The target is a DUF1579 domain-containing protein from a Gemmatimonadota bacterium.

Target sequence: MAQDHGAMPDVSGEWEMSVEGGFGMLELTVDGYNISGFITLGDHGRLAVHSAKFDGHELYFEMSMEEVTLVFRGRVNGDEYVGEISGPHEMPNMVFTAKRTSR

Starting minibinder sequence: GVVYIPPSRLFQMGPEELIEALREARRGLDEARRRARRRGSPLAEEALRRLRKVEEALRALERGATEAAIIAAISALMLAYYLLRRVEREERQ

Computed backbone of the complex, before any changes:
């Protein structure tokens, strides 16, 4: 049977992110079912994303800074991605929005 | 006490601001560690671990404000604030 190449989720590209008024950038690459990329928050650090998963509606990924892991979970609708960031216990969740600016 | 800087602000801070925040966190962690130790709280050991990470981050930034040093500082601060809030909650019980 031929491999099915037609149903891949399309979250690839560059996304401009806003986190409580701060600025960020999310770069995603999709290769089959694998999603990889980098996130930049503010003016610092282009950090690898990991554990990324997209089910057609919800995009989940993690980013680690040494011992701190931030979890991003939100819904994608076209070129819009809206969700929350979770961190260590006692850290309040943060709302983020993102808009894809290139594919 | 220590001013808890939210993550969204931490990502915008330059090296000088991060150094000052780390110095404040170092003082707060040392005080929290001593109080937790007097109570026999396991948080004393965790506070010591956080204190060592804060000191490492300070040394790295003072040698040069590389992106790795800045990320380590932000991580150390986030964990320091988390620990300090746990100690405060414990002290209220």
């Amino acid at each position: 049977m031929a491999q099915d190449h037609g149903a891949m989720p399309d979250v690839s590209g560059e996304w401009e992110m806003s986190v409580e008024g701060g600025f960020g950038m999310l770069e995603l690459t999709v290769d089959g079912y694998n999603i990889s990329g980098f996130i930049t928050l503010g003016d610092h650090g282009r950090l690898a994303v990991h554990s990324a998963k997209f089910d057609g509606h919800e995009l989940y990924f993690e980013m680690s800074m040494e011992e701190v892991t931030l979890v991003f979970r939100g819904r994608v609708n076209g070129d819009e991605y809206v969700g929350e960031i979770s961190g260590p216990h006692e850290m309040p969740n943060m709302v983020f929005t993102a808009k894809r600016t290139s594919r | 006490g220590v001013v808890y800087i939210p993550p969204s602000r931490l990502f915008q801070m330059g090296p000088e601001e991060l150094i000052e925040a780390l110095r404040e966190a170092r003082r707060g962690l040392d005080e929290a560690r001593r109080r937790a130790r007097r109570r026999g709280s396991p948080l004393a050991e965790e506070a010591l671990r956080r204190l060592r990470k804060v000191e490492e981050a300070l040394r790295a930034l003072e040698r040069g404000a590389t992106e790795a040093a800045i990320i380590a500082a932000i991580s150390a601060l986030m964990l320091a604030y988390y620990l300090l809030r746990r100690v405060e909650r414990e002290e209220r019980q």

All structures and changes in binding described here are computed predictions, not experimental observations.

The first variant combines Phe11Tyr and Lys53Met and is predicted to be severely damaging. In the parent, the best design so far, Phe11 of helix 1 rests against target Leu41, Met65 and Leu70, while Lys53 of helix 3 forms a salt bridge with target Glu66. The variant cannot be placed reliably on the target. A hydroxyl may suit that nonpolar patch poorly, but either swap could be responsible.

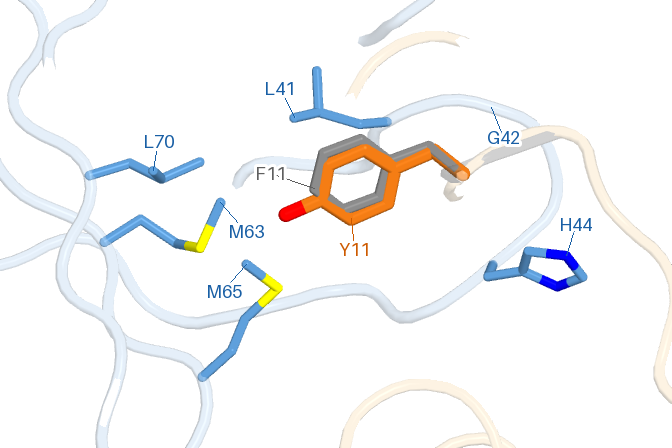
Phe11Tyr overlaid on the parent's pose near target Leu41, Met65 and Leu70, with the old side chain gray, the new one orange and target residues blue. Each close-up shows one of several predicted models, with close polar atoms joined by dashes; a bond that most other predictions lack is treated as absent in the text.

Ile71Met and Leu79Met, both in helix 4, are predicted to destabilize the complex. Residue 71 extends its reach from target Met65 to His44 and Leu47, while residue 79 keeps target Val68 but releases Glu67. New backbone hydrogen bonds appear elsewhere, so lost contacts hardly explain the result; flexible methionines may cost more to hold in place.

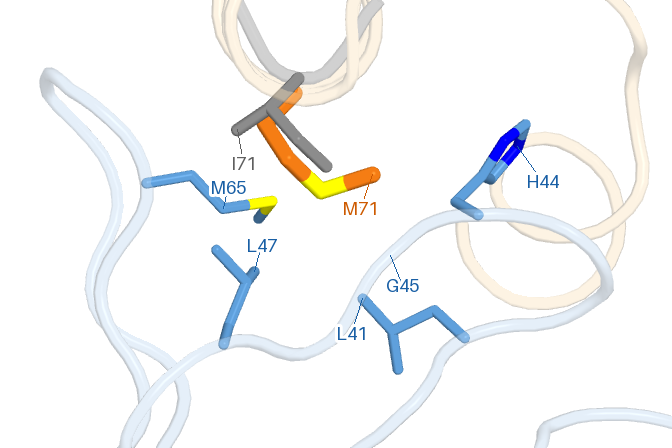
Ile71Met with target His44, Leu47 and Met65.

Pairing Pro7Ile with Glu67Gln is predicted to be damaging. Pro7 of helix 1 lies against target Met91 and Met94, whereas isoleucine keeps only Met94. In helix 4, binder Glu67 merely grazes target Gly45 and Arg46, and glutamine gains a hydrogen bond to the Arg46 backbone. That gain apparently fails to offset the other changes, which include losing the Lys53 salt bridge.

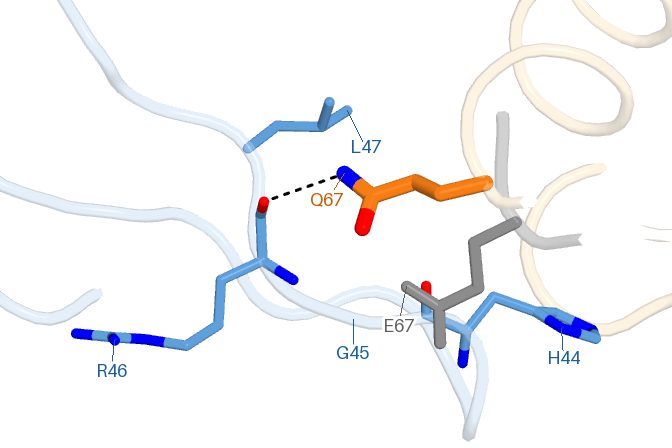
Binder Glu67Gln beside target Gly45 and Arg46.

Strong destabilization is predicted for Leu79Gln with Tyr82Phe. Glutamine retains target Val68 but loses Glu67, and phenylalanine only brushes target His89 and Glu90, where tyrosine sits against both and Pro88. Binder Met78 also leaves target Met65. Helix 4 seems less well seated, perhaps because leucine suits a valine neighbor and a hydroxyl suits the polar loop.

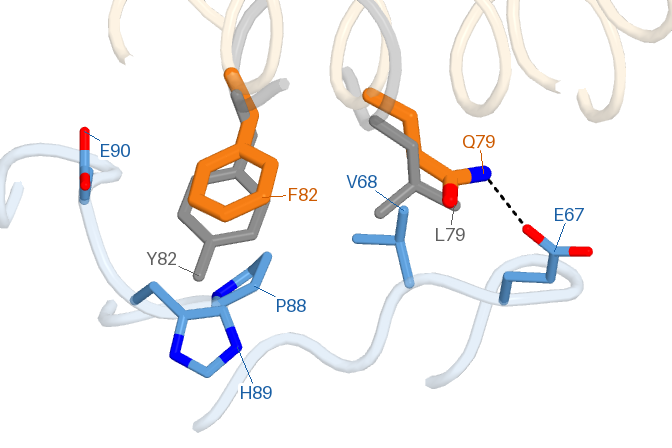
Leu79Gln and Tyr82Phe with target Glu67, Val68, Pro88, His89 and Glu90.

Arg49Lys and Lys53His, in helix 3, are together predicted to be damaging. Neither side chain at 49 holds a lasting contact. Shorter and mostly uncharged, His53 gives up the salt bridge to target Glu66 and only skims target Glu67, plausibly weakening the attraction to this acidic loop.

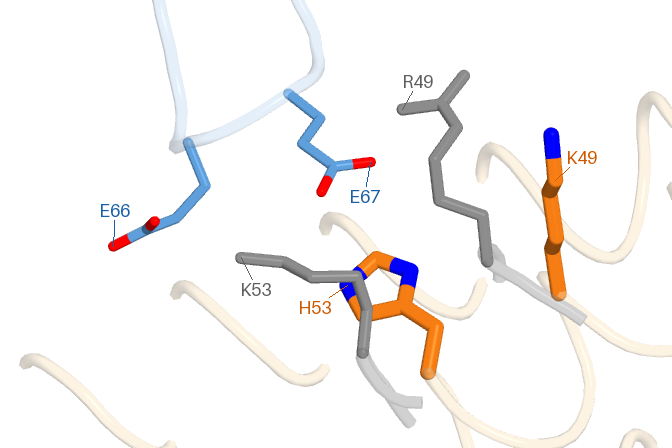
Arg49Lys and Lys53His near target Glu66 and Glu67.

Pro7Leu plus Glu67Leu is predicted to destabilize the complex greatly. No dependable binding arrangement emerges, so the new contacts are unknown. The variant removes the proline from target Met91 and Met94, and puts a nonpolar side chain where the parent's glutamate approaches target Gly45 and Arg46; either may matter.

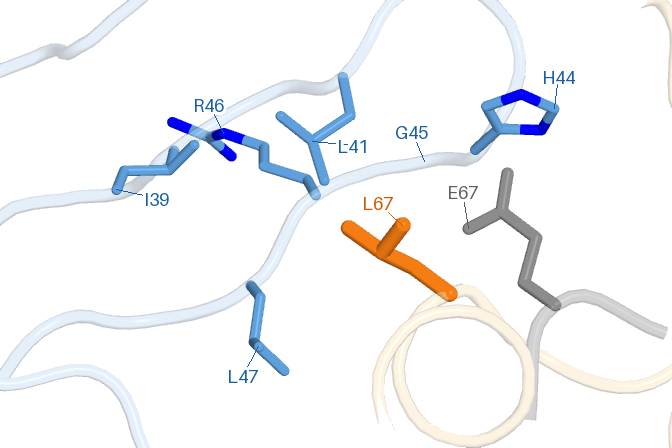
Binder Glu67Leu near target His44, Gly45, Arg46 and Leu47.

Ala72Leu with Arg85Tyr, both in helix 4, is predicted to be highly damaging. Leucine presses against target Glu66, which alanine scarcely reaches, and Lys53 loses its salt bridge to that residue. Arg85 lightly touches target Glu90 and Pro92, and tyrosine only Glu90, while binder Met78 parts from target Met65. Added bulk and lost positive charge may both sit badly beside glutamates.

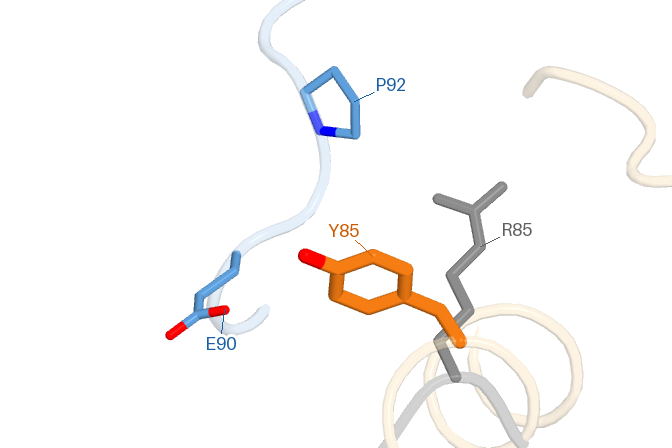
Arg85Tyr near target Glu90 and Pro92.

Arg49Ala combined with Glu67Gln is predicted to be tolerated, with little change, and the parent stays. Position 49 has no persistent contact either way, while binder Gln67 settles closer against target Gly45. Since glutamine is acceptable here, Pro7Ile becomes the likelier culprit in the earlier pairing.

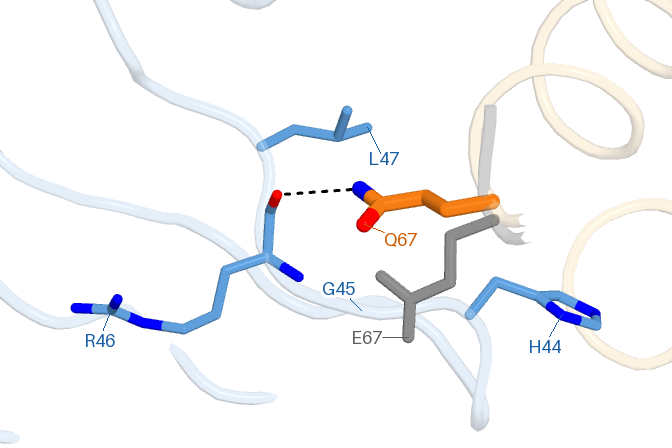
Binder Glu67Gln with target His44, Gly45 and Arg46.

Arg49Tyr together with Met78Ile is predicted to stabilize the complex, and this variant becomes the parent. Unlike arginine, Tyr49 lies against target Glu67 and hydrogen bonds to it. In helix 4, Ile78 keeps target Val68 but gives up methionine's contacts with Met65 and Leu70. The tyrosine's new contact or isoleucine's lower flexibility could explain the gain. The Lys53 salt bridge disappears too, so it is evidently not essential.

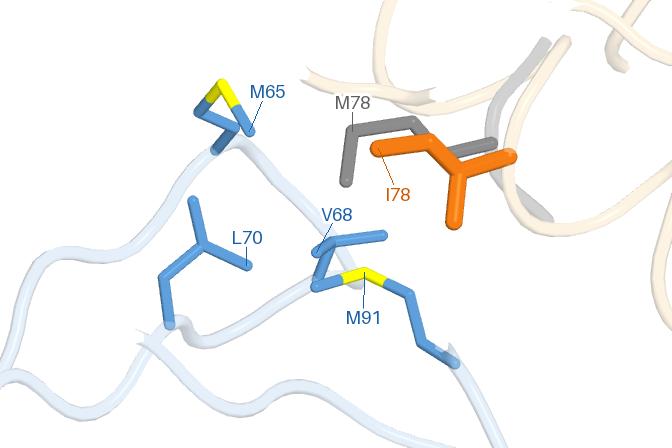
Met78Ile with target Met65, Val68, Leu70 and Met91.

Phe11Val with Ile74Met is predicted to be tolerated, bringing no clear gain, so neither is kept. Valine retains target Leu41 and a backbone hydrogen bond to His44, but trades Met65, Leu70 and Met94 for Phe23. In helix 4, residue 74 moves from target Met65 to His44. Binder Pro7 leaves target Met91 for Val19 and Phe23, suggesting that helix 1 compensates by repacking.

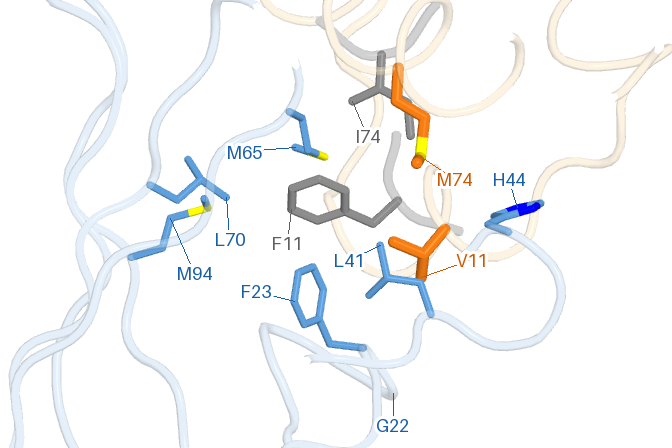
Phe11Val and Ile74Met with target Phe23, Leu41, His44 and Met65.

Severe damage is predicted when Gln12Asp joins Glu67Ala, and the variant has no trustworthy placement. In the parent, Gln12 of helix 1 rests on target Gly22 and binder Glu67 on target Gly45. Aspartate could be repelled by nearby target Glu20, while alanine offers no polar group to the Gly45 loop.

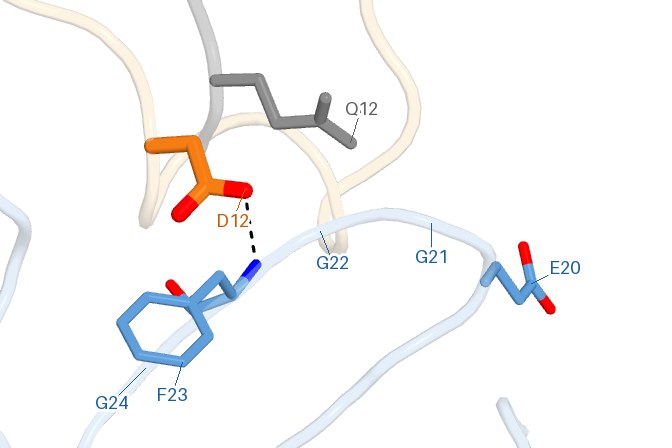
Gln12Asp near target Glu20, Gly21 and Gly22.

Lys53Glu and Arg89Lys are predicted to destabilize the complex sharply. In helix 4, Lys89 preserves arginine's salt bridge to target Glu90. Although Lys53 now only skirts target Glu66 and Glu67, glutamate there brings a negative charge close to Glu67, making repulsion the likelier cause.

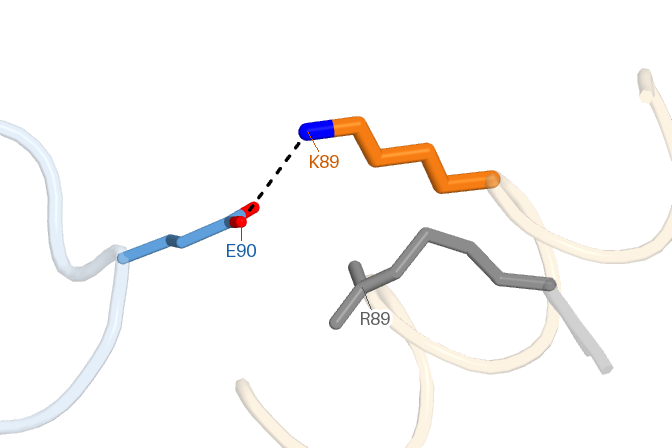
Arg89Lys with target Glu90.

The variant carrying Arg50Glu and Arg89Tyr is predicted to be damaging. Arg50 of helix 3 forms a salt bridge with target Glu67, and Arg89 forms one with target Glu90. Neither replacement keeps a stable contact, which suggests that at least one of these charge pairs matters.

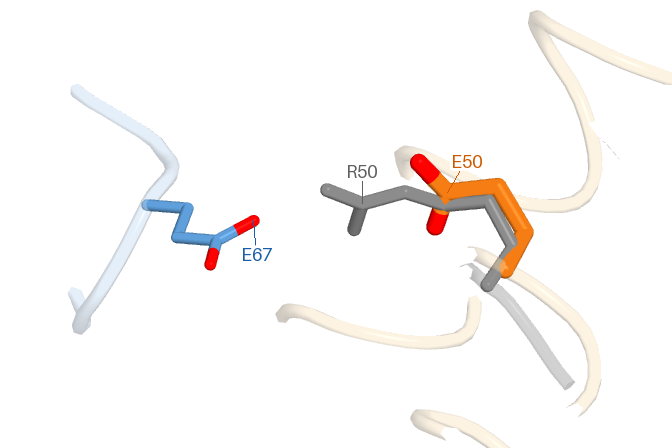
Arg50Glu near target Glu67.

Phe11Trp with Ile78Val is predicted to destabilize the complex. Tryptophan keeps target Leu41, Leu70 and the backbone bond to His44, and gains Val19 while losing Met65 and Met94. Val78 still meets target Val68. The tolerated Val11 also loses both methionines, so tryptophan's bulk or the smaller residue at 78 may be the problem.

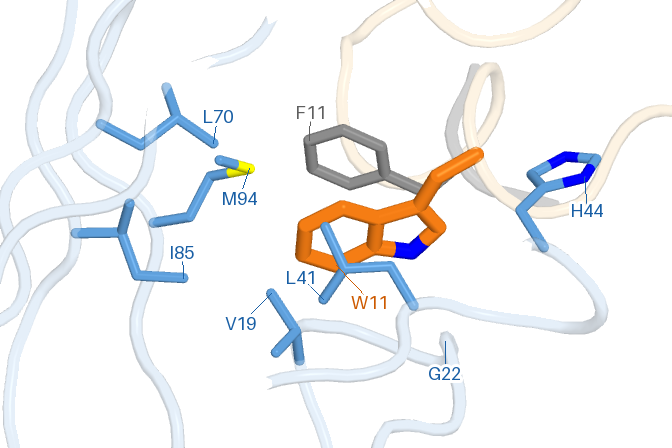
Phe11Trp with target Val19, Leu41, Leu70 and Met94.

Tyr4Glu and Glu67Asp are predicted to be advantageous, and both pass into the new parent. Residue 4, in a loop, has no lasting target contact before or after. Binder Asp67 stays against target Gly45 and adds a hydrogen bond to its backbone, perhaps because the shorter side chain positions its carboxylate better. Farther along helix 4, Leu79 gains contact with target His89 and Arg85 bonds to its backbone. The two swaps' contributions cannot be separated.

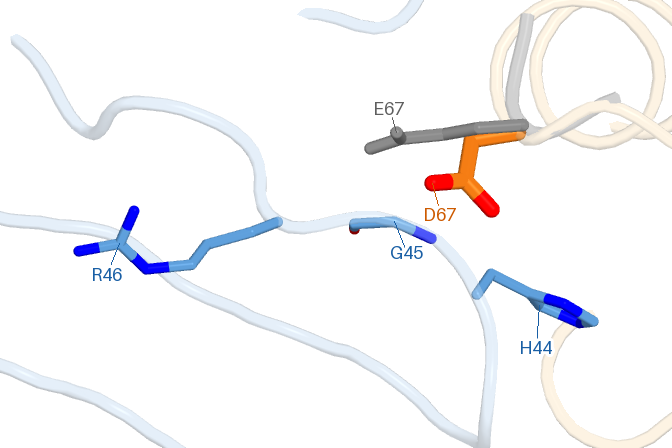
Binder Glu67Asp with target His44, Gly45 and Arg46.

Leu10Ser with Asp67Met is predicted to be very damaging, leaving the binder's position uncertain. Methionine cannot reproduce aspartate's hydrogen bond to target Gly45. Leu10 makes no regular target contact, but it may support helix 1 within the binder in a way serine cannot.

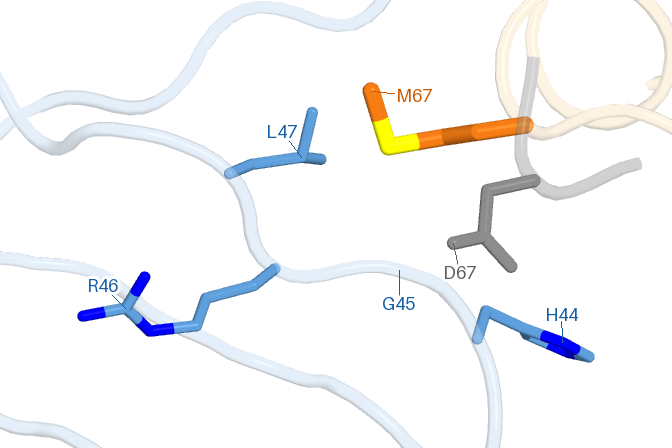
Binder Asp67Met overlaid on the parent's pose near target Gly45 and Arg46.

The best design overall carries Tyr4Glu, Arg49Tyr, Glu67Asp and Met78Ile. It is predicted to bind far better than the starting design, with a confidently modelled interface.

Final sequence: GVVEIPPSRLFQMGPEELIEALREARRGLDEARRRARRRGSPLAEEALYRLRKVEEALRALERGATDAAIIAAISALILAYYLLRRVEREERQ

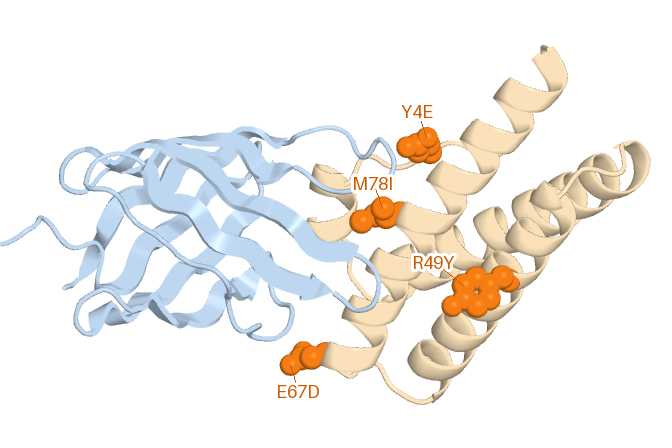
The final complex, with the target pale blue, the binder pale orange and the changed side chains as orange spheres.

For this target, the predictions favor a nonpolar center with polar edges, though paired swaps leave individual preferences tentative. Binder Pro7 and Phe11 cover target Met91, Met94, Leu41, Met65 and Leu70. Binder Ile71, Ile74, Ile78 and Leu79 provide branched hydrocarbon for target Leu47, Met65 and Val68, while Ser75 bonds to the Met65 backbone. At binder position 67, a polar side chain, best aspartate, suits target Gly45. The acidic loops call for hydrogen bond donors and positive charge: binder Tyr49 and Arg50 for target Glu67, and binder Tyr82, Arg85 and Arg89 for target His89 and Glu90.

The predictions argue against acidic residues at binder positions 12, 50 and 53, nonpolar ones at 67, anything larger than phenylalanine at 11, added bulk at 72, and replacing Pro7.